Designing a Minibinder for a Methanoplanus DNA Polymerase Beta Domain

A phenylalanine on a target helix, with a tyrosine on one side and an aspartate on the other, is the landmark of this site. The target is a DNA polymerase beta domain protein region from Methanoplanus, and the binder is a helical miniprotein of 73 residues. Every structure and outcome described here is a computational prediction, not a measurement.

Target sequence: MYSPEKLNESDLTDDEKELVKSVCEELMAYPFVMAVYLFGSHAKCCSKPYSDIDIAVLLREPAERNEIETAGSYSSKVLDVEIFSLMPITVKMGIIYDGILLFSRDSRYLRDITRANLLEYFDSEPMRRRVNKRFISSFSLK

Starting binder: QAEQIVTQIAQLKEDKEDLAEVMDRLLEFFKRNPDAYDAFSEEDFSRLYDIMAESLGEDEADEFMDKAKAIRQ

The two are predicted to dock like this:
């Protein structure tokens, strides 16, 4: 599935949309690229002048170092390409929720990622942040 | 944030085993975080019920709701 028309839901300019389409089309030609999202301020229609364009790339796991480097090589002065699996859980959950899915190779991989994110969220990150803020209390409770 | 969780759970409707696993873990999450339970609206729980009933059946959906209410005390 490749849905470049979904960029019309963003606040990207026409020139920026063509840039994102070009980058997405190059990325999706690699068999190890499983999905591409537009995320961040442009996807949420709250960008500012000089806001970078944020692209998240889902790679087939386990990803090799050269595959990570290849995907990341599409970053430029105006466009950031980030590897989804290396992001914090709260960022990953936000991307799935209100990012714009441009390309997916296999809907099963998206479901696997969604499941993994939910399990990670339920198991650790919100609890860990609360415990850290109550550092002394956590020590006294064992 | 509850709306995010429910929307992502809805993406698992086609996968009964994955949905069941995630819903069990959600109950454990509610046990550890009562405030998280209170953040889910009646609409959020209604959506969860519908998702479970469609994928896993009404008996599983009813059981989930009973367990979640029991956590609330």
């Amino acid at each position: 599935m490749y849905s470049p028309e979904k960029l019309n839901e963003s606040d990207l300019t026409d020139d920026e949309k063509e840039l994102v389409k070009s980058v997405c089309e190059e990325l999706m030609a690699y068999p190890f690229v499983m999905a591409v999202y537009l995320f961040g301020s442009h996807a949420k229609c709250c960008s500012k002048p000089y806001s970078d364009i944020d692209i998240a790339v889902l790679l087939r796991e386990p990803a090799e170092r050269n595959e990570i480097e290849t995907a990341g090589s599409y970053s430029s002065k105006v466009l950031d390409v980030e590897i989804f699996s290396l992001m914090p859980i709260t960022v990953k959950m936000g991307i799935i929720y209100d990012g714009i899915l441009l390309f997916s190779r296999d809907s099963r991989y998206l479901r696997d990622i969604t499941r993994a994110n939910l399990l990670e969220y339920f198991d650790s990150e919100p609890m860990r942040r609360r415990v850290n803020k109550r550092f002394i209390s956590s020590f006294s409770l064992k | 944030q509850a709306e995010q969780i429910v929307t992502q759970i809805a993406q698992l409707k086609e996968d009964k085993e994955d949905l069941a696993e995630v819903m069990d873990r959600l109950l454990e999450f509610f046990k550890r975080n009562p405030d998280a339970y209170d953040a889910f609206s009646e609409e959020d729980f209604s959506r969860l019920y519908d998702i479970m009933a469609e994928s896993l059946g009404e008996d599983e959906a009813d059981e989930f709701m009973d367990k979640a209410k029991a956590i609330r005390q």

The landmark is the target's Phe122. Nearby lie the hydrophobic side chains of Met93, Ile96, Tyr97, Leu118, Leu119 and Tyr121, along with charged ones including Arg111, Asp112, Arg115 and Asp123. The binder meets this surface mainly with its first two helices. Below, residues numbered 93 or higher belong to the target, and lower numbers belong to the binder. Each candidate is made from the running best, initially the starting binder, and compared with it.

Candidate 1. What does V22L, in the binder's second helix, do to predicted affinity? Result: it is far lower, and the starting binder remains the running best. Val22 rests against the target's Arg115 and Leu118, whereas the leucine variant cannot be placed reliably on the target. Leucine is also hydrophobic, but it is longer and branches farther from the backbone, so the space may suit only a compact side chain.

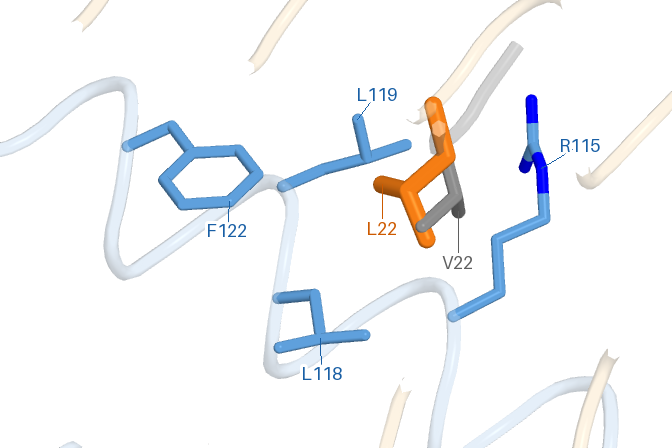
V22L near the target's Arg115, Leu118, Leu119 and Phe122, with the old side chain in gray, the new one in orange and target residues in blue. In every panel, a dashed line is a polar contact in that particular model; the discussion ignores those that don't recur across predictions.

Candidate 2. How does V22Y fare at the same position? Result: it underperforms badly in silico and is dropped. Again no trustworthy complex emerges. Tyrosine puts a large ring where valine meets Arg115 and Leu118, and with both larger replacements faring poorly, crowding is a reasonable inference.

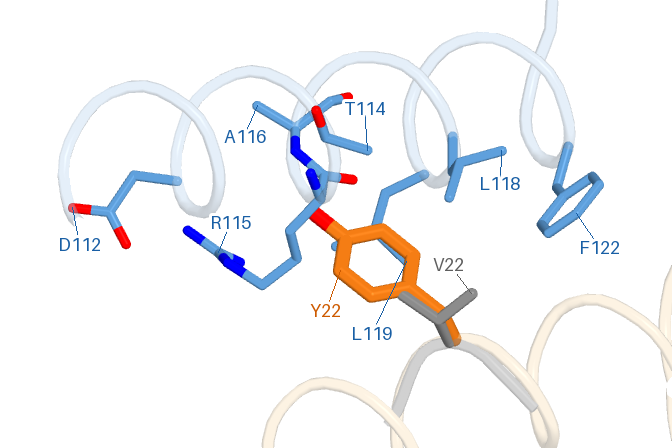
V22Y, with the variant laid onto the earlier design's pose, near the target's Arg115, Leu118, Leu119 and Phe122.

Candidate 3. What follows from Q8L, in the first helix? Result: the modelled interface improves greatly, and this candidate becomes the running best. Gln8 hydrogen-bonds to the backbone of the target's Met93 and lies against Met93, Ile96 and Leu118. Leucine gives up the hydrogen bond, keeps those neighbors and also reaches Tyr97 and Thr114. A polar amide must shed water to enter such a largely nonpolar patch, and filling it with hydrocarbon appears to be worth more than the lost bond.

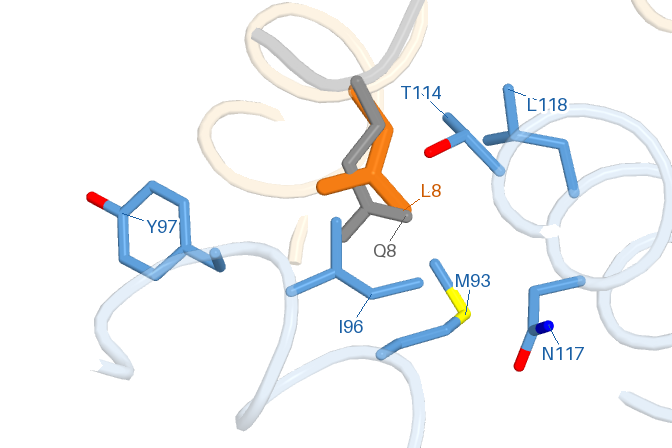
Q8L among the target's Met93, Ile96, Tyr97, Thr114 and Leu118.

Candidate 4. What happens when T7A in the first helix is combined with R25F and F29L in the second? Result: computed binding goes down sharply, and none is kept. In the running best, Thr7 touches the target's Tyr97, Arg25 lies along Leu119 and Phe122 while forming a salt bridge with Asp123, and Phe29 meets Tyr121, Phe122 and Glu125. The variant has no dependable placement. It shrinks two side chains and removes a charge, but the blame cannot be divided among them.

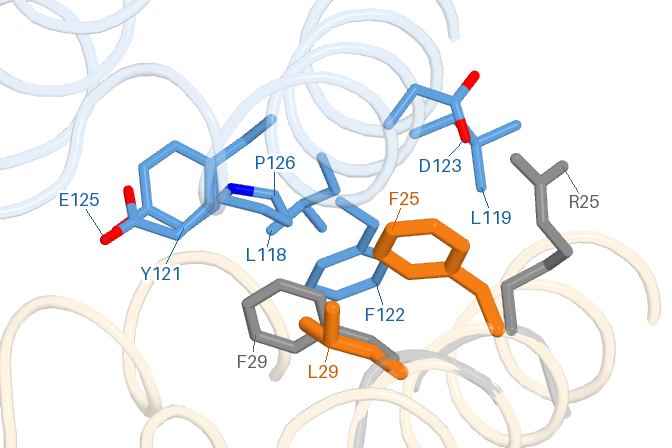
R25F and F29L, with the variant laid onto the earlier design's pose, near the target's Leu119, Tyr121, Phe122, Asp123 and Glu125.

Candidate 5. How does the binder respond to Q1Y at its amino terminus? Result: it is predicted to bind much more weakly, so Gln1 stays. In the running best, glutamine only grazes the target's Tyr121, while tyrosine settles against both Tyr121 and Phe139. The added aromatic contact looks attractive and does not explain the decline.

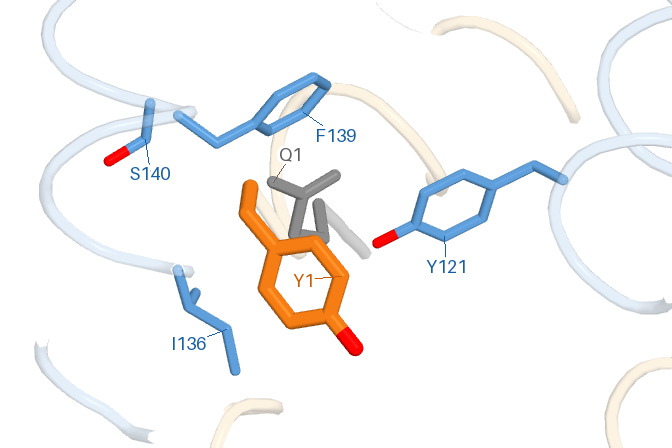
Q1Y near the target's Tyr121, Ile136 and Phe139.

Candidate 6. What is the effect of R25Y, in the second helix? Result: predicted affinity is essentially unchanged, and the running best stands. Tyrosine keeps arginine's contacts with the target's Leu119 and Phe122 but loses the salt bridge to Asp123. Elsewhere, the binder's Arg32 gains contact with Pro126, and its Glu14 loses a salt bridge to Arg111. Covering the hydrophobic surface may matter more here than pairing charges, and either a ring or arginine's long stem can do that.

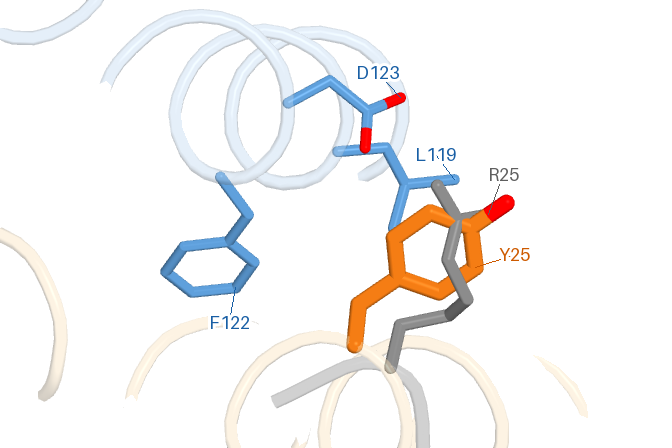
R25Y beside the target's Leu119, Phe122 and Asp123.

Candidate 7. Where does L26F, one residue along, leave the design? Result: the modelled interface deteriorates markedly, and the mutation is discarded. Both side chains touch the target's Phe122. The binder's Val22 gains contact with Leu119, and the Glu14 salt bridge disappears, though candidate 6 loses that without penalty. The contacts give no clear cause; the rigid ring may simply fit less well than leucine.

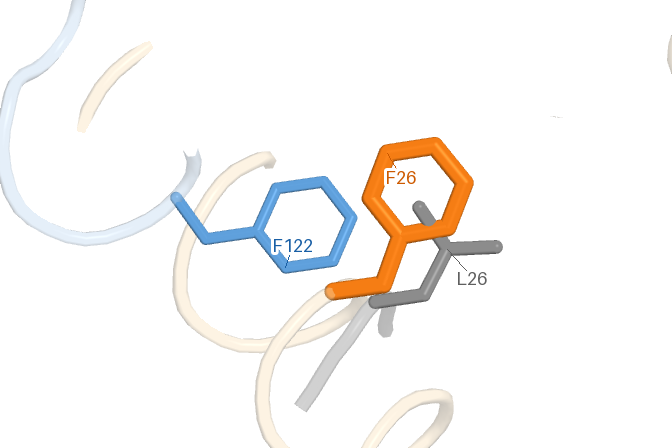
L26F next to the target's Phe122.

Candidate 8. And what of L26M? Result: computed binding goes down, though less steeply, and Leu26 is retained. Methionine also reaches the target's Phe122. The binder's Glu21 and Val22 pick up Leu119, while Glu3 leaves Tyr97 and Glu14 loses its bridge to Arg111. Since neither an aromatic ring nor a flexible chain matches leucine, shape probably counts here as well as hydrophobicity.

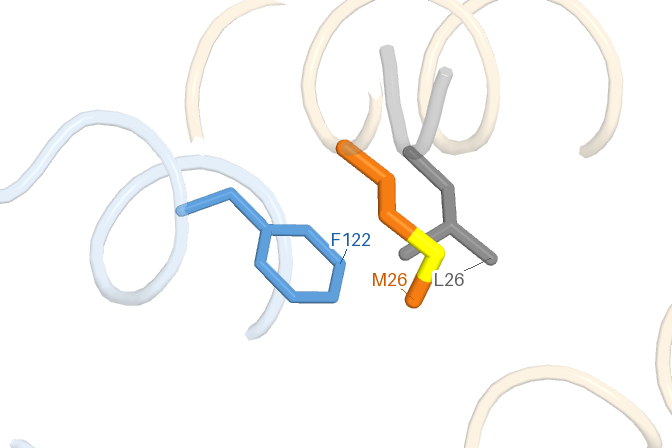
L26M next to the target's Phe122.

Candidate 9. How do R25Y, L26S and F29R perform together in the second helix? Result: they underperform by a wide margin in silico and are set aside. The prediction finds no convincing arrangement for the complex. All three original residues touch the target's Phe122. R25Y alone is neutral, which casts suspicion on the small polar serine and the charged arginine that replace hydrophobic side chains, although their effects cannot be separated.

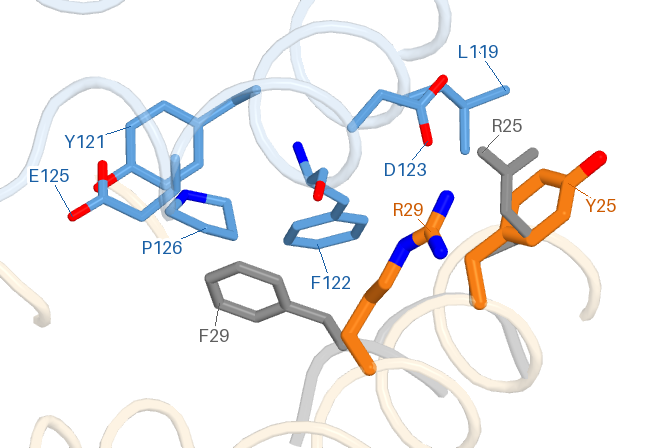
F29R and R25Y, with the variant laid onto the earlier design's pose, near the target's Leu119, Tyr121, Phe122, Asp123 and Glu125.

Candidate 10. What does L12E, late in the first helix, bring? Result: predicted affinity is much lower, so leucine remains. Leu12 nestles against the target's Arg111, Thr114 and Arg115, and with glutamate the binder's position becomes uncertain. An acid might seem a natural partner for arginines, but their stems offer nonpolar surface. Leucine probably covers that surface, where a partly buried charge would be costly.

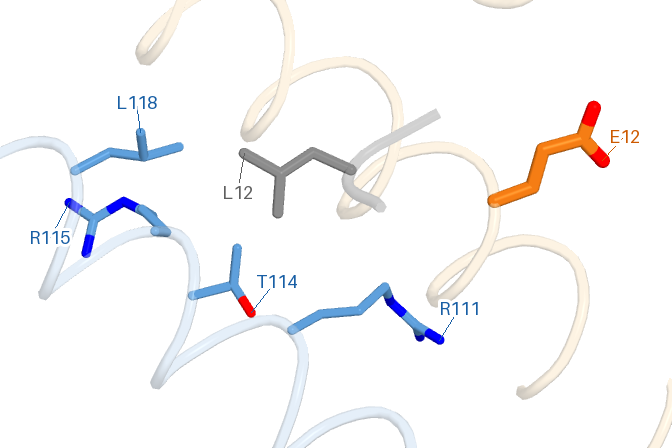
L12E, with the variant laid onto the earlier design's pose, near the target's Arg111, Thr114, Arg115 and Leu118.

Candidate 11. What comes of N33I, in the loop after the second helix? Result: computed binding holds about level, and the mutation is not adopted. Asparagine and isoleucine both touch the target's Pro126. Extra hydrophobicity seems to add little at this edge of the interface.

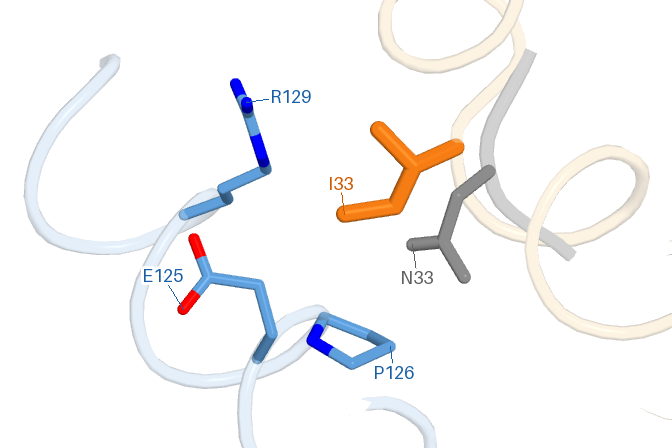
N33I near the target's Glu125, Pro126 and Arg129.

Candidate 12. How does E14D, in the loop between the first two helices, compare? Result: it performs about as well in silico, and the running best is unchanged. Glu14 forms a salt bridge with the target's Arg111, while the shorter aspartate makes no lasting contact. As candidate 6 also suggests, this bridge seems dispensable, perhaps because water competes well for charges at the rim.

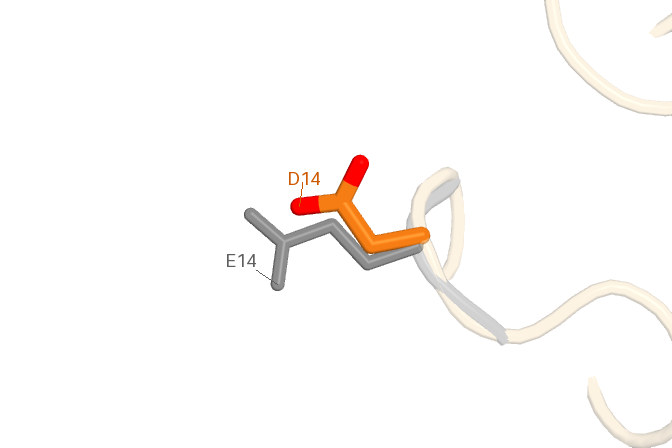
E14D, with the old binder laid onto the new pose and no target residue close enough to be drawn.

Candidate 13. What is the outcome of I5W, in the first helix? Result: the candidate is predicted to bind more weakly and is not kept. Tryptophan touches the target's Tyr121 and Phe122, as isoleucine does. However, the binder's Glu3 loses its hold on Tyr97 and Leu8 loses Thr114, while Glu21 gains Leu119 and Val22 gains Leu119 and Phe122. The bulky ring may tilt the binder, loosening the first helix as the second moves closer.

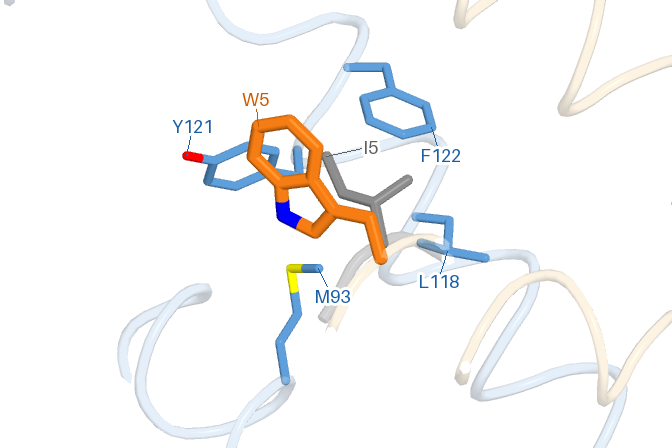
I5W among the target's Met93, Leu118, Tyr121 and Phe122.

Candidate 14. What does E3P do near the start of the first helix? Result: the modelled interface is neither better nor worse to any clear degree, and Glu3 stays. Glutamate touches and hydrogen-bonds to the target's Tyr97; proline has no persistent partner, though the binder's Val22 gains Leu119. The hydrogen bond appears to contribute little, and proline is often tolerated in a helix's first turn.

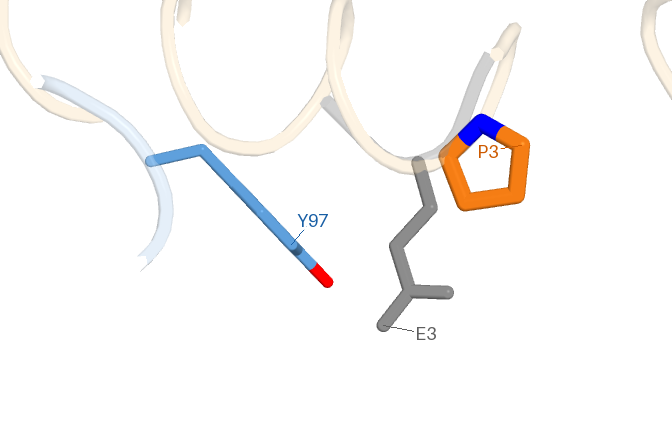
E3P near the target's Tyr97.

Candidate 15. How do T7M and L12F in the first helix fare alongside R25E in the second? Result: computed binding drops steeply, and all three are left behind. Met7 still touches the target's Tyr97, and Phe12 adds Leu118 to leucine's former partners. Glu25 keeps Leu119 and Phe122, but brings a negative charge where arginine paired with Asp123. The binder's Ile9 loses Leu118, and Glu3 loses Tyr97. Crowding at position 12 and repulsion at position 25 are both plausible, but neither is isolated.

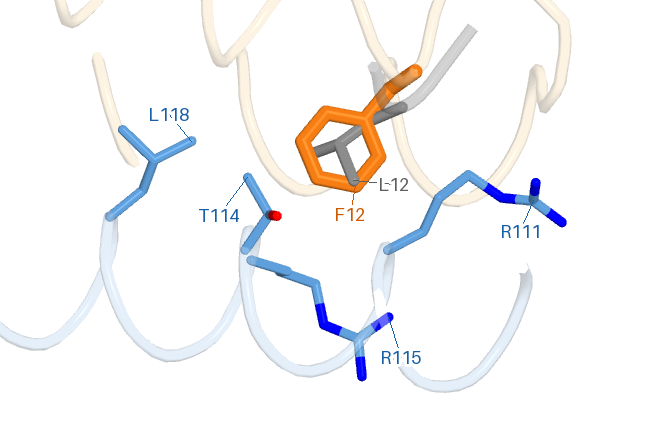
L12F among the target's Arg111, Thr114, Arg115 and Leu118.

Candidate 16. What does Q11M, in the first helix, change? Result: predicted affinity is higher, making this the running best, now with Q8L and Q11M. Gln11 touches and hydrogen-bonds to the target's Thr114. Methionine gives up the bond, keeps the contact and extends to Ile96. One helical turn from Leu8, it probably enlarges the same hydrophobic patch.

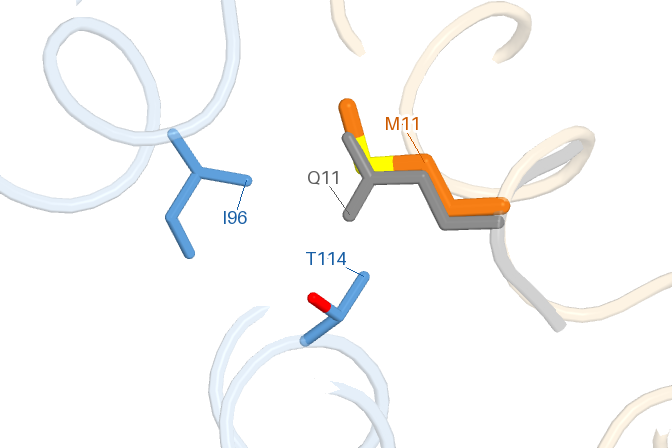
Q11M beside the target's Ile96 and Thr114.

Candidate 17. What happens with D18H and F29Y in the second helix, together with P34L in the third? Result: the candidate outperforms the running best in silico, and all three mutations are carried forward. Asp18 forms a salt bridge with the target's Arg115 but sits near the like charge of Asp112. Histidine instead hydrogen-bonds to Asp112 and lies against Arg111 and Arg115. Position 29 keeps Phe122 and exchanges Tyr121 for Glu125, while position 34 has no consistent target contact before or after. Elsewhere, the binder's Gln1 backbone gains a hydrogen bond to Tyr121, Asn33 gains one to Glu125, and Val22 touches Arg115; Glu3 loses its hydrogen bond to Tyr97. Relief of charge repulsion is a plausible contributor, but the gain belongs to the set as a whole.

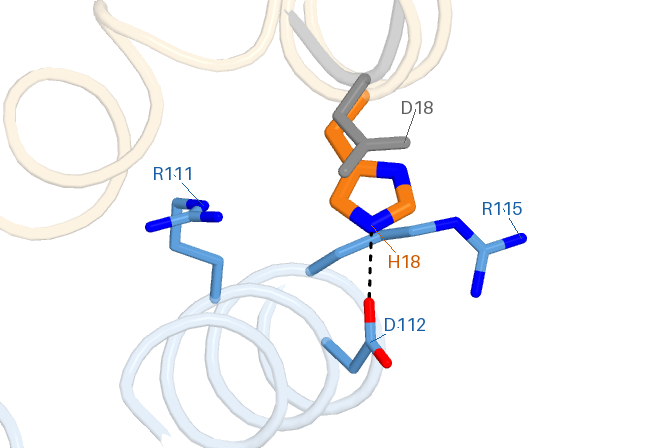
D18H near the target's Arg111, Asp112 and Arg115.

The best design overall is candidate 17, which carries Q8L, Q11M, D18H, F29Y and P34L. It is predicted to bind far more tightly than the starting binder, and its interface is modelled with confidence.

Final binder: QAEQIVTLIAMLKEDKEHLAEVMDRLLEYFKRNLDAYDAFSEEDFSRLYDIMAESLGEDEADEFMDKAKAIRQ

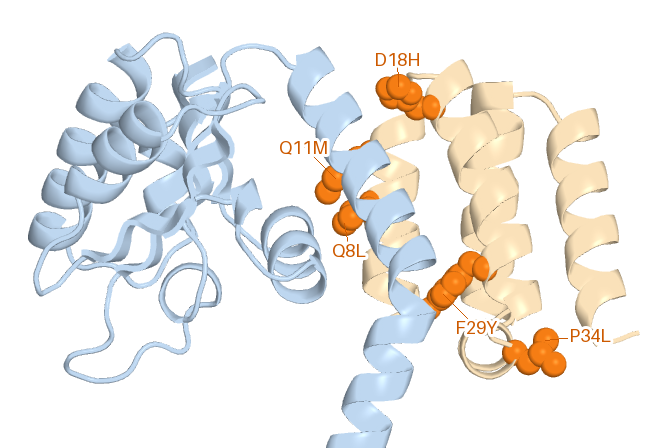
The whole final complex, with the target in pale blue, the binder in pale orange and the side chains that differ from the start as orange spheres.

For this target, the predictions favor well-fitted hydrophobic side chains at the center of the interface. The clearest gains come from binder Leu8 and Met11, which cover the patch formed by the target's Met93, Ile96, Tyr97, Thr114 and Leu118, even at the cost of hydrogen bonds. They also favor keeping Leu12 against Arg111 and Arg115, a compact Val22 beside Leu118, and Ile5 and Leu26 against Phe122. Position 25 accepts arginine or tyrosine across Leu119 and Phe122. An aromatic residue at 29 and histidine at 18, facing Asp112, are supported only as part of combinations.

The predictions weigh against extra bulk at binder positions 5 and 22, phenylalanine or methionine at 26, glutamate at 12 and tyrosine at 1. More tentatively, they discourage polar replacements at 26 and 29 together. They are largely indifferent to the mutations tried at the peripheral positions 3, 14 and 33, so a close nonpolar fit in the center appears to matter more than hydrogen bonds and salt bridges at the rim.